# Reading the interface between a nanobody and a DUF2384 protein

A tryptophan ends the target's chain and marks one edge of the site, where the nanobody's framework rests against it. The target is a DUF2384 domain-containing protein from Gammaproteobacteria, and the rest of the site is largely helical. Every structure and outcome here is a model's prediction, not a measurement.

Target sequence: MNNTNIISDYMNDTEFTPKKTEGALNVALNILDKWSLSDDEKHKILGLTQSSTAINVSDIASSASTELQFRLSIIIGLKGDLRAATSSNELMSNWLKRPLSNGETPLEVLSSDDYDKMLSLRARAKSLAW

Starting nanobody: QVQLVESGGGLVQAGGSLRLSCAASGLTSSKPIMGWFRQAPGKEREFVAAITWGGTTDYADSVKGRFTISRDNSKNTQYLQMNSLKPEDTAVYYCAALALSPGNPFILYAYWGQGTQVTVSS

Backbone model:
């Protein structure tokens, strides 16, 4: 599956301005902090290649790719999906680390370049609050 | 208005097979995540399988290797092939479509079918 097609289909008509990207990035970073993720883990989930560099939200948002916008939408959306089932950040963090049926964890999927699998995570998380 | 219509449920003996179909219409998003969930008497609904627009599949551990989800994107229709059925697969099976809210990529809205009964006798 072509990742570019998935991203453009998902983000079409909803592309973020730099200001909206900055807001989404701040929200996502707070979510990742509450999930107790390390700086290295945050960099991987955001698709940032320099894990030792402090995240400068304004600089990143001003040049943000549609891939970053997609990842931010997944993180924020996933938080909302999980929040419907639990208010506990610890339980959400535990869910991210529990292997799926294929042995991958949700955290590993979020850290990958497989955007279609990230959408599948949304469906799995959504099912918890039925 | 969104409609999901299931078909293919019924009574089957253990070891048998069934194929469920679900056609979706009226979705404002043309690229929903589609899936199946089930609810046995006295239990909460549980995830069975899902398939993204791009074809990525996901299965509950209890059905992996026995059930296969597929979709025909041109018809907004998904299918669940259920092989090697067991009495514990007995449940009402619900078709689902998960679509983005217009203009808001953070919210997935869930649409549900009315459910179809699958009964597996021993």
């Amino acid at each position: 599956m072509n990742n570019t097609n998935i991203i453009s289909d998902y983000m079409n008509d909803t592309e973020f301005t730099p200001k909206k990207t900055e807001g989404a990035l701040n929200v996502a970073l707070n979510i990742l902090d509450k999930w107790s993720l390390s700086d290295d883990e945050k960099h991987k989930i955001l698709g940032l290649t320099q894990s030792s560099t402090a995240i400068n939200v304004s600089d990143i948002a001003s040049s943000a790719s549609t891939e970053l916008q997609f990842r931010l939408s997944i993180i924020i959306g996933l938080k909302g999906d999980l929040r419907a089932a639990t208010s506990s950040n610890e339980l959400m963090s535990n869910w991210l680390k529990r292997p799926l049926s294929n042995g991958e964890t949700p955290l590993e999927v979020l850290s990958s370049d497989d955007y279609d699998k990230m959408l599948s995570l949304r469906a799995r998380a959504k099912s918890l609050a039925w | 208005q969104v409609q999901l219509v299931e078909s293919g449920g019924g009574l089957v003996q253990a070891g048998g097979s069934l194929r469920l179909s679900c056609a979706a219409s009226g979705l404002t998003s043309s690229k929903p995540i589609m899936g199946w969930f089930r609810q046995a008497p006295g239990k909460e609904r549980e995830f069975v399988a899902a398939i993204t627009w791009g074809g990525t599949t996901d299965y509950a551990d209890s059905v992996k290797g026995r059930f296969t989800i597929s979709r025909d994107n041109s018809k907004n229709t998904q299918y669940l092939q259920m092989n090697s059925l067991k009495p514990e697969d007995t449940a009402v099976y619900y078709c689902a479509a998960l679509a983005l809210s217009p203009g808001n990529p953070f919210i997935l809205y869930a649409y549900w079918g009315q459910g179809t009964q699958v009964t597996v006798s021993s």

Residues are numbered sequentially along each chain, not by an antibody scheme. Each mutant is built on the current lead and compared with it.

## CDR1 and CDR2 beside the target's aspartates

We begin with G54→S in CDR2, where the glycine only grazes target M1 and D116. Predicted affinity rises, and this mutant becomes the current lead. The serine hydrogen-bonds to D116 and touches target M1 and I6, while binder W53 gains contacts with target I6 and D9. The added hydroxyl probably helps anchor the loop.

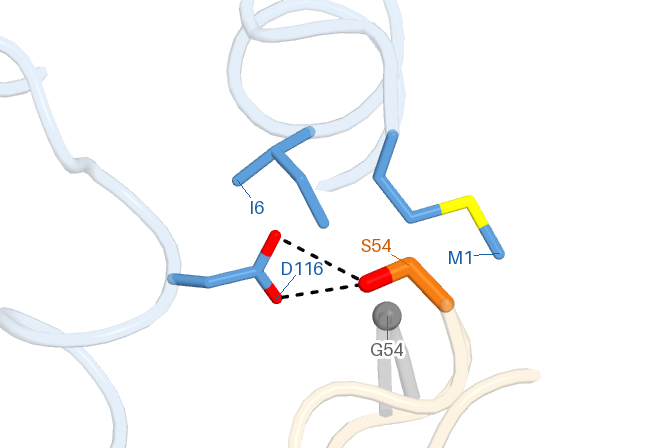
G54→S near target M1, I6 and D116, with the old side chain gray, the new one orange and target residues blue. Here and below, any dashes link polar atoms that lie close in one sampled model; only those that persist from model to model count as bonds in the text.

K31→R replaces a CDR1 lysine that forms a salt bridge with target D9. The mutant scores below the current lead. Arginine keeps the bridge and adds a backbone hydrogen bond to target Y10, but binder W53 loses its contacts, perhaps unsettled by the bulkier group.

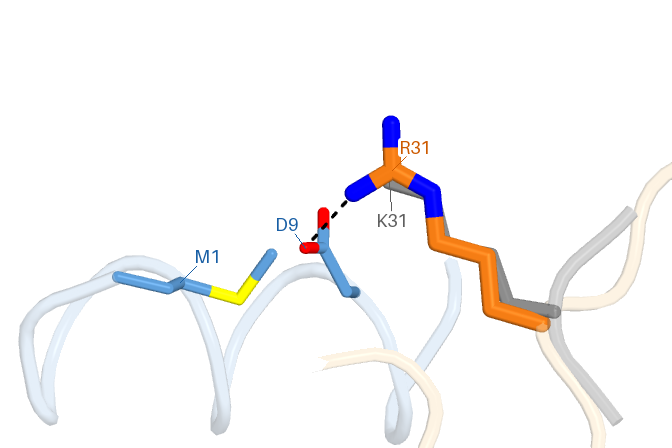
K31→R beside target M1 and D9.

Also in CDR1, I33→T alters a side chain lying against target L119. The predicted loss is large. Threonine hardly reaches L119, and binder W53 again loses its contacts. A shorter, polar residue likely covers this hydrophobic spot poorly.

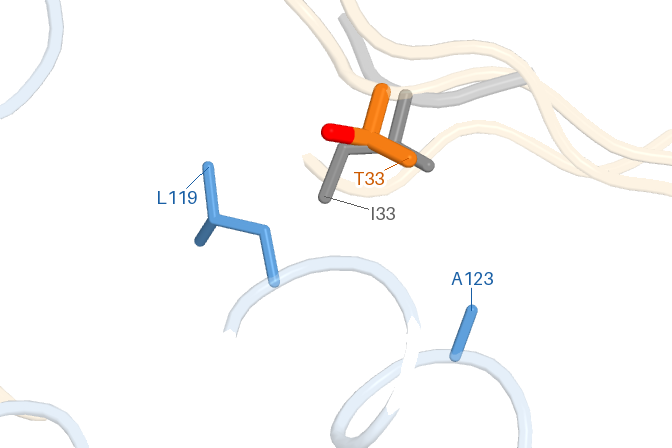
I33→T with target L119 and A123.

In CDR2, T56→L removes a threonine that hydrogen-bonds to target D116. Predicted affinity falls sharply. Leucine touches target D116 and K117 but has no hydroxyl to offer, which probably leaves the carboxylate short of a partner. Binder W53 comes away here too.

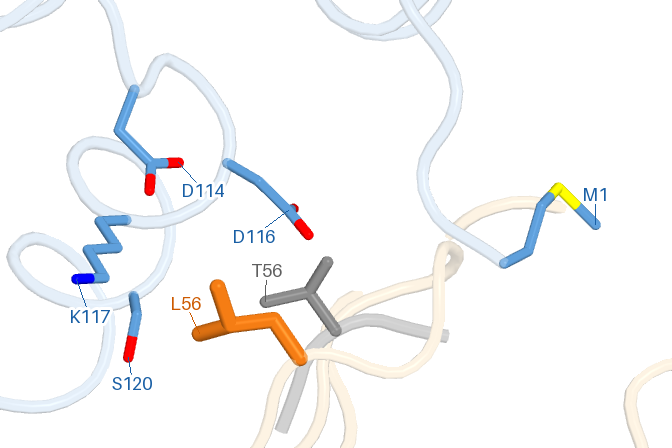
T56→L among target D114, D116, K117 and S120.

## Along the target's C-terminal helix

L98→F changes a CDR3 leucine resting on target A123 and K126. The calculation favors it, so it joins S54 in the current lead. The ring meets the same residues and may fill the space more fully. Elsewhere, binder D58 and D61 gain hydrogen bonds to target N102 and S101, while binder Y59 loses its backbone bonds, so the benefit may not be purely local.

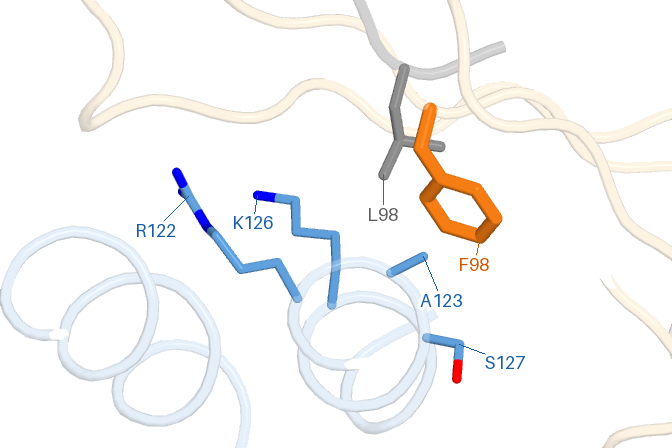
L98→F against target R122, A123, K126 and S127.

Binder D58, in CDR2, forms a salt bridge with target R124 and a hydrogen bond with target N102. With D58→N, the nanobody is expected to be a much weaker binder. Asparagine gives up both interactions and bonds to target S120 instead. Since the shape is nearly unchanged, the missing charge is the likely cause.

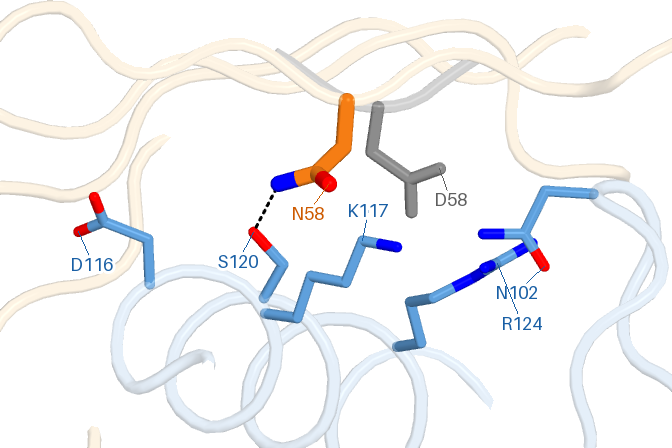
D58→N near target N102, S120 and R124.

L108→D puts an acid in CDR3, where leucine lies along target R122 and K126 and makes a backbone hydrogen bond to the latter. This mutant scores far below the current lead. Aspartate forms salt bridges with both, yet the backbone bond disappears and the pose shifts. Arginine and lysine have long hydrocarbon stems, and covering them seems to matter more here than pairing with their charges.

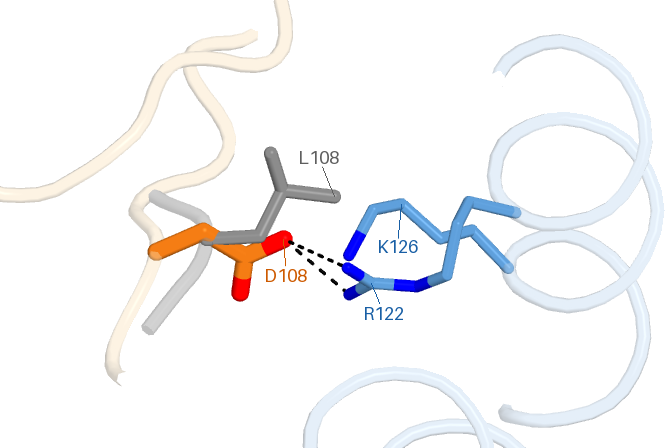
L108→D with target R122 and K126, the old binder laid onto the new pose.

D58→R reverses the charge of the binder's partner for target R124 and N102. A large predicted loss follows. The nanobody adopts a different pose, with the arginine bridging to target D116 and touching target N3 and I6. Repulsion from R124 plausibly undermines the original arrangement.

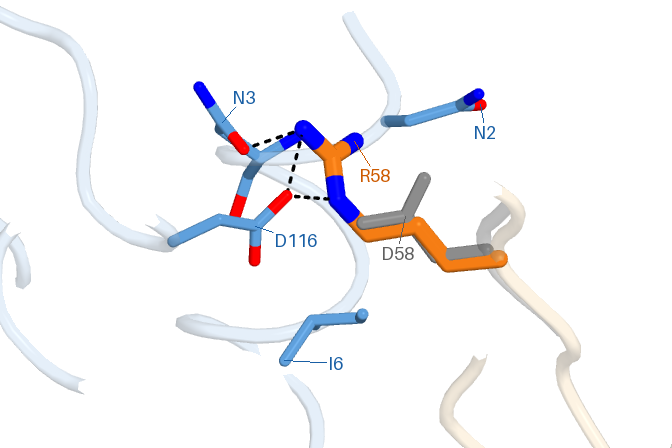
D58→R with target N3, I6 and D116, the old binder laid onto the new pose.

T52→Y enlarges another CDR2 residue that hydrogen-bonds to target D116. The calculation disfavors it. Tyrosine still touches D116 but bonds to target S120, and binder T56 loses its packing against D116. The ring probably carries the hydroxyl too far out.

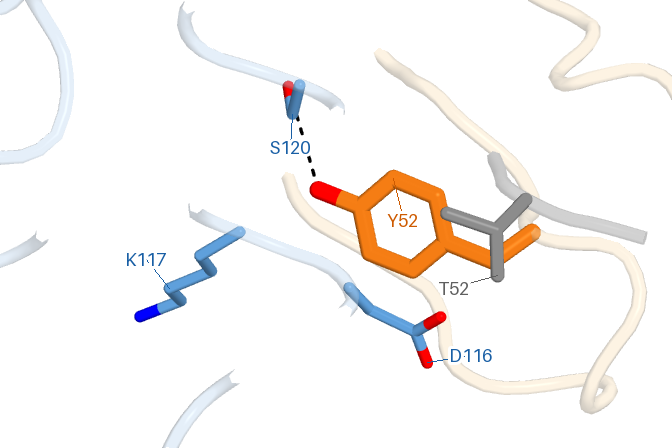
T52→Y beside target D116, K117 and S120.

## CDR3 and the neighboring CDR2 turn

F106→Y adds a hydroxyl to a CDR3 ring that sits against target S73 and I76, with a backbone hydrogen bond to target R122. Predicted affinity is essentially unchanged, and the current lead keeps phenylalanine. Tyrosine preserves these contacts, and its hydroxyl appears to be tolerated without contributing much.

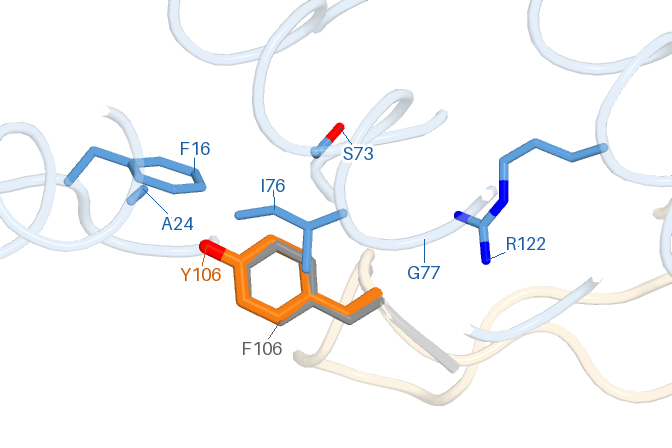
F106→Y among target F16, S73, I76 and R122.

L108→T shortens the binder leucine covering target R122 and K126. The result is expected to be a weaker binder. Threonine retains the backbone bond to K126 and finds a hydrogen bond to target D81, but loses the packing on both stems. The new bond apparently does not repay that loss.

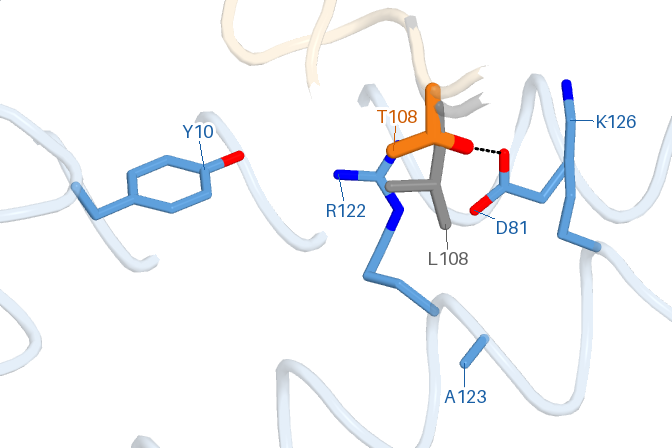
L108→T near target D81, R122 and K126.

S54→G takes away the CDR2 serine that touches target I6 and bonds to target D116. Predicted affinity falls. Glycine makes no lasting contact with the target, supporting the idea that the serine side chain is useful even with binder F98 present.

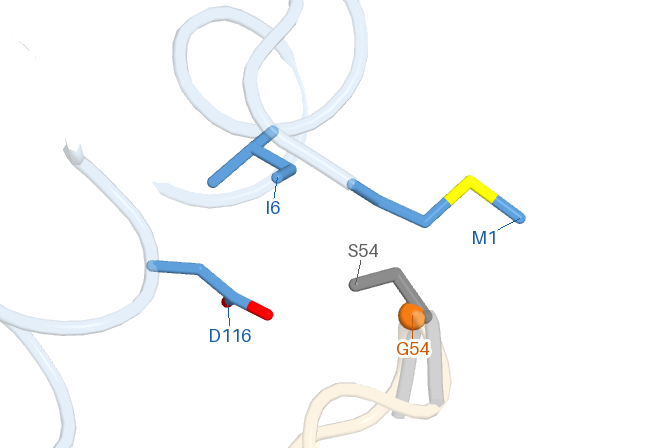
S54→G with target M1, I6 and D116.

L108→Y sets an aromatic ring in place of the binder leucine on target R122 and K126. It is strongly disfavored by the calculation. Tyrosine touches target Y10 and R122 and keeps the backbone bond to K126, but no longer covers that lysine, and binder P105 loses its backbone bond to R122. The ring may be too bulky to sit as leucine does.

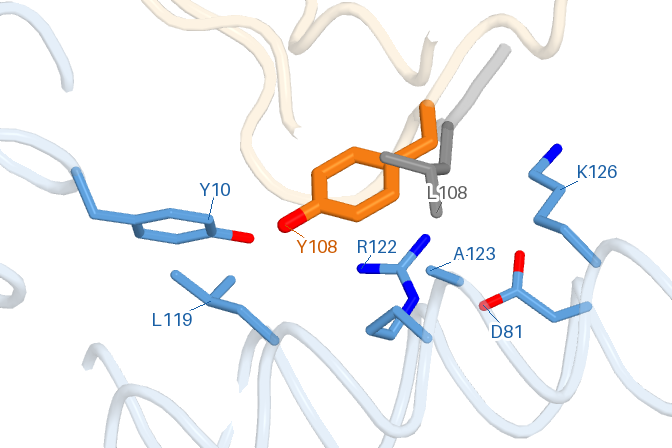
L108→Y among target Y10, D81, R122 and K126.

F106→D exchanges the CDR3 ring on target S73 and I76 for a small acid. Predicted affinity drops steeply. Aspartate hydrogen-bonds to S73, still touches I76 and keeps the backbone bond to target R122. Contacts alone thus explain little; the likely cost is burying a charge where either aromatic ring fits.

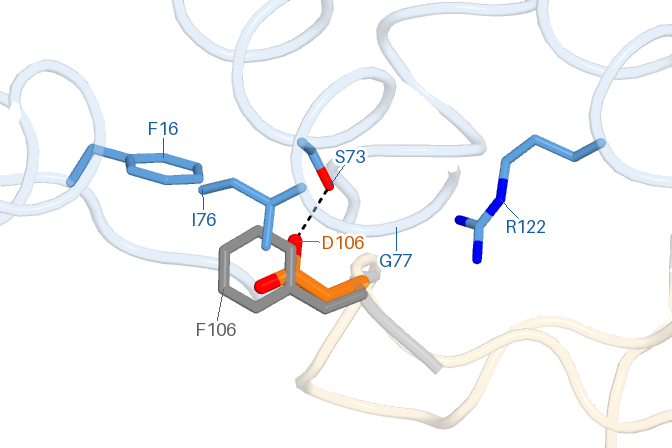
F106→D with target F16, S73, I76 and R122.

Next door, P105→I replaces a proline that touches target T14 and S73 and bonds through its backbone to target R122. The mutant scores about level with the current lead, which keeps proline. Isoleucine holds those contacts and also reaches target Y10, M11 and F16. The extra packing may be offset by the loss of proline's rigidity.

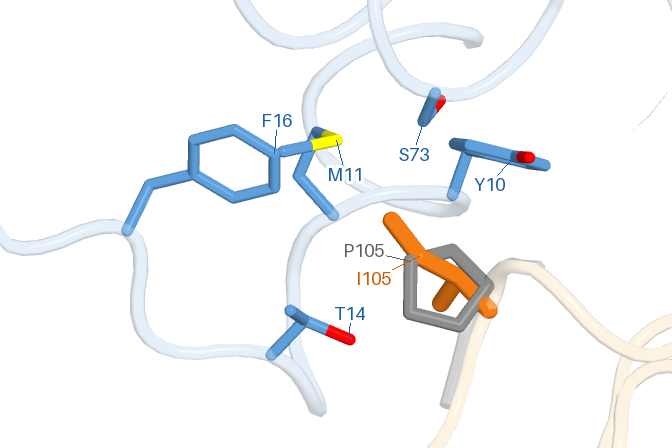
P105→I against target Y10, M11, T14, F16 and S73.

## Around target D116, L119 and A123

S54→D places a carboxylate where the binder's serine touches target I6 and bonds to target D116. This brings a predicted loss. Both contacts vanish, and the new negative charge sits close to D116, which probably repels it.

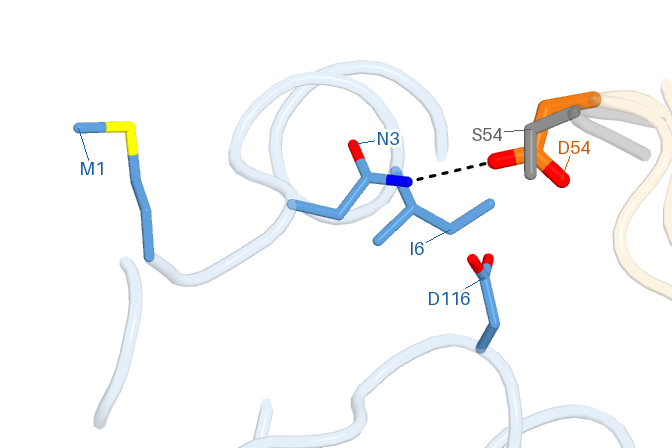
S54→D beside target I6 and D116.

F98→Y adds a hydroxyl to the binder ring on target A123 and K126. It scores below the current lead. The ring keeps both neighbors, but binder D58 and D61 lose their hydrogen bonds to target N102 and S101, while binder Y59 regains its backbone bonds. This largely undoes the rearrangement seen with phenylalanine, so the hydroxyl may alter how the nanobody sits.

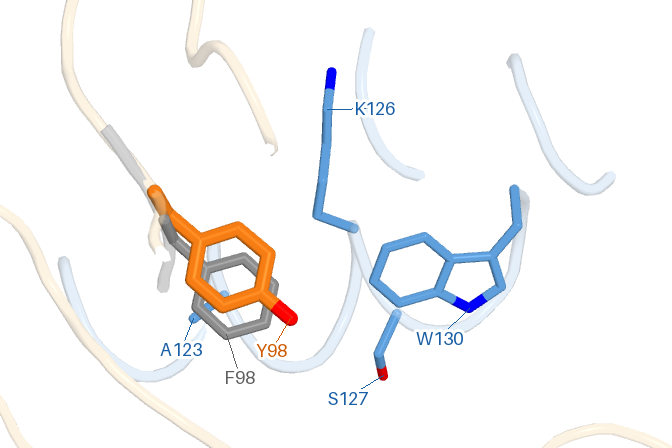
F98→Y with target A123, K126, S127 and W130.

I33→L moves the branch point of the CDR1 side chain on target L119. Predicted affinity falls. Leucine still touches L119 and gains a backbone bond to target Y10, while binder P105 trades its backbone bond to target R122 for one to target S73. Together with the threonine result, this suggests that both isoleucine's shape and its hydrophobicity matter.

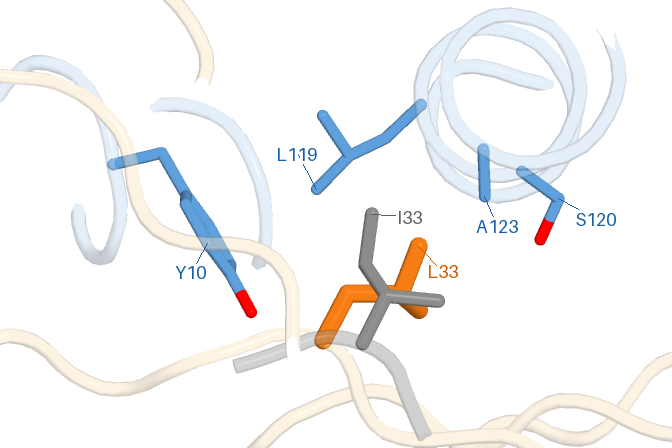
I33→L near target Y10, L119 and A123.

## What the target asks of a binder

The best design carries G54→S and L98→F. It scores far above the starting nanobody, and its interface is predicted with confidence.

Final nanobody: QVQLVESGGGLVQAGGSLRLSCAASGLTSSKPIMGWFRQAPGKEREFVAAITWSGTTDYADSVKGRFTISRDNSKNTQYLQMNSLKPEDTAVYYCAAFALSPGNPFILYAYWGQGTQVTVSS

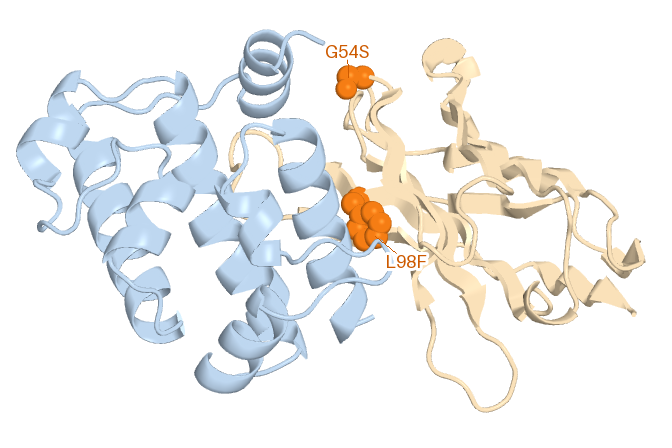
The final complex, with the target pale blue, the binder pale orange and the side chains that differ from the start as orange spheres.

The predictions favor small hydroxyl side chains at binder positions 52, 54 and 56 around target D116, an aspartate at 58 facing target R124, and lysine over arginine at 31 beside target D9. Among nonpolar contacts, they favor isoleucine at 33 on target L119, phenylalanine at 98 on target A123 and K126, and leucine at 108 along target R122 and K126. Binder position 106 accepts phenylalanine or tyrosine, and 105 proline or isoleucine. Binder W53 and the framework contacts with target W130 also belong to the modelled interface, though no substitution tests them.

The calculations argue against bulky replacements at binder 52 and 56, an acid at 54, 106 or 108, a hydroxyl on the ring at 98, and loss of the negative charge at 58. On this surface, a new hydrogen bond or salt bridge is seldom predicted to make up for disturbed packing.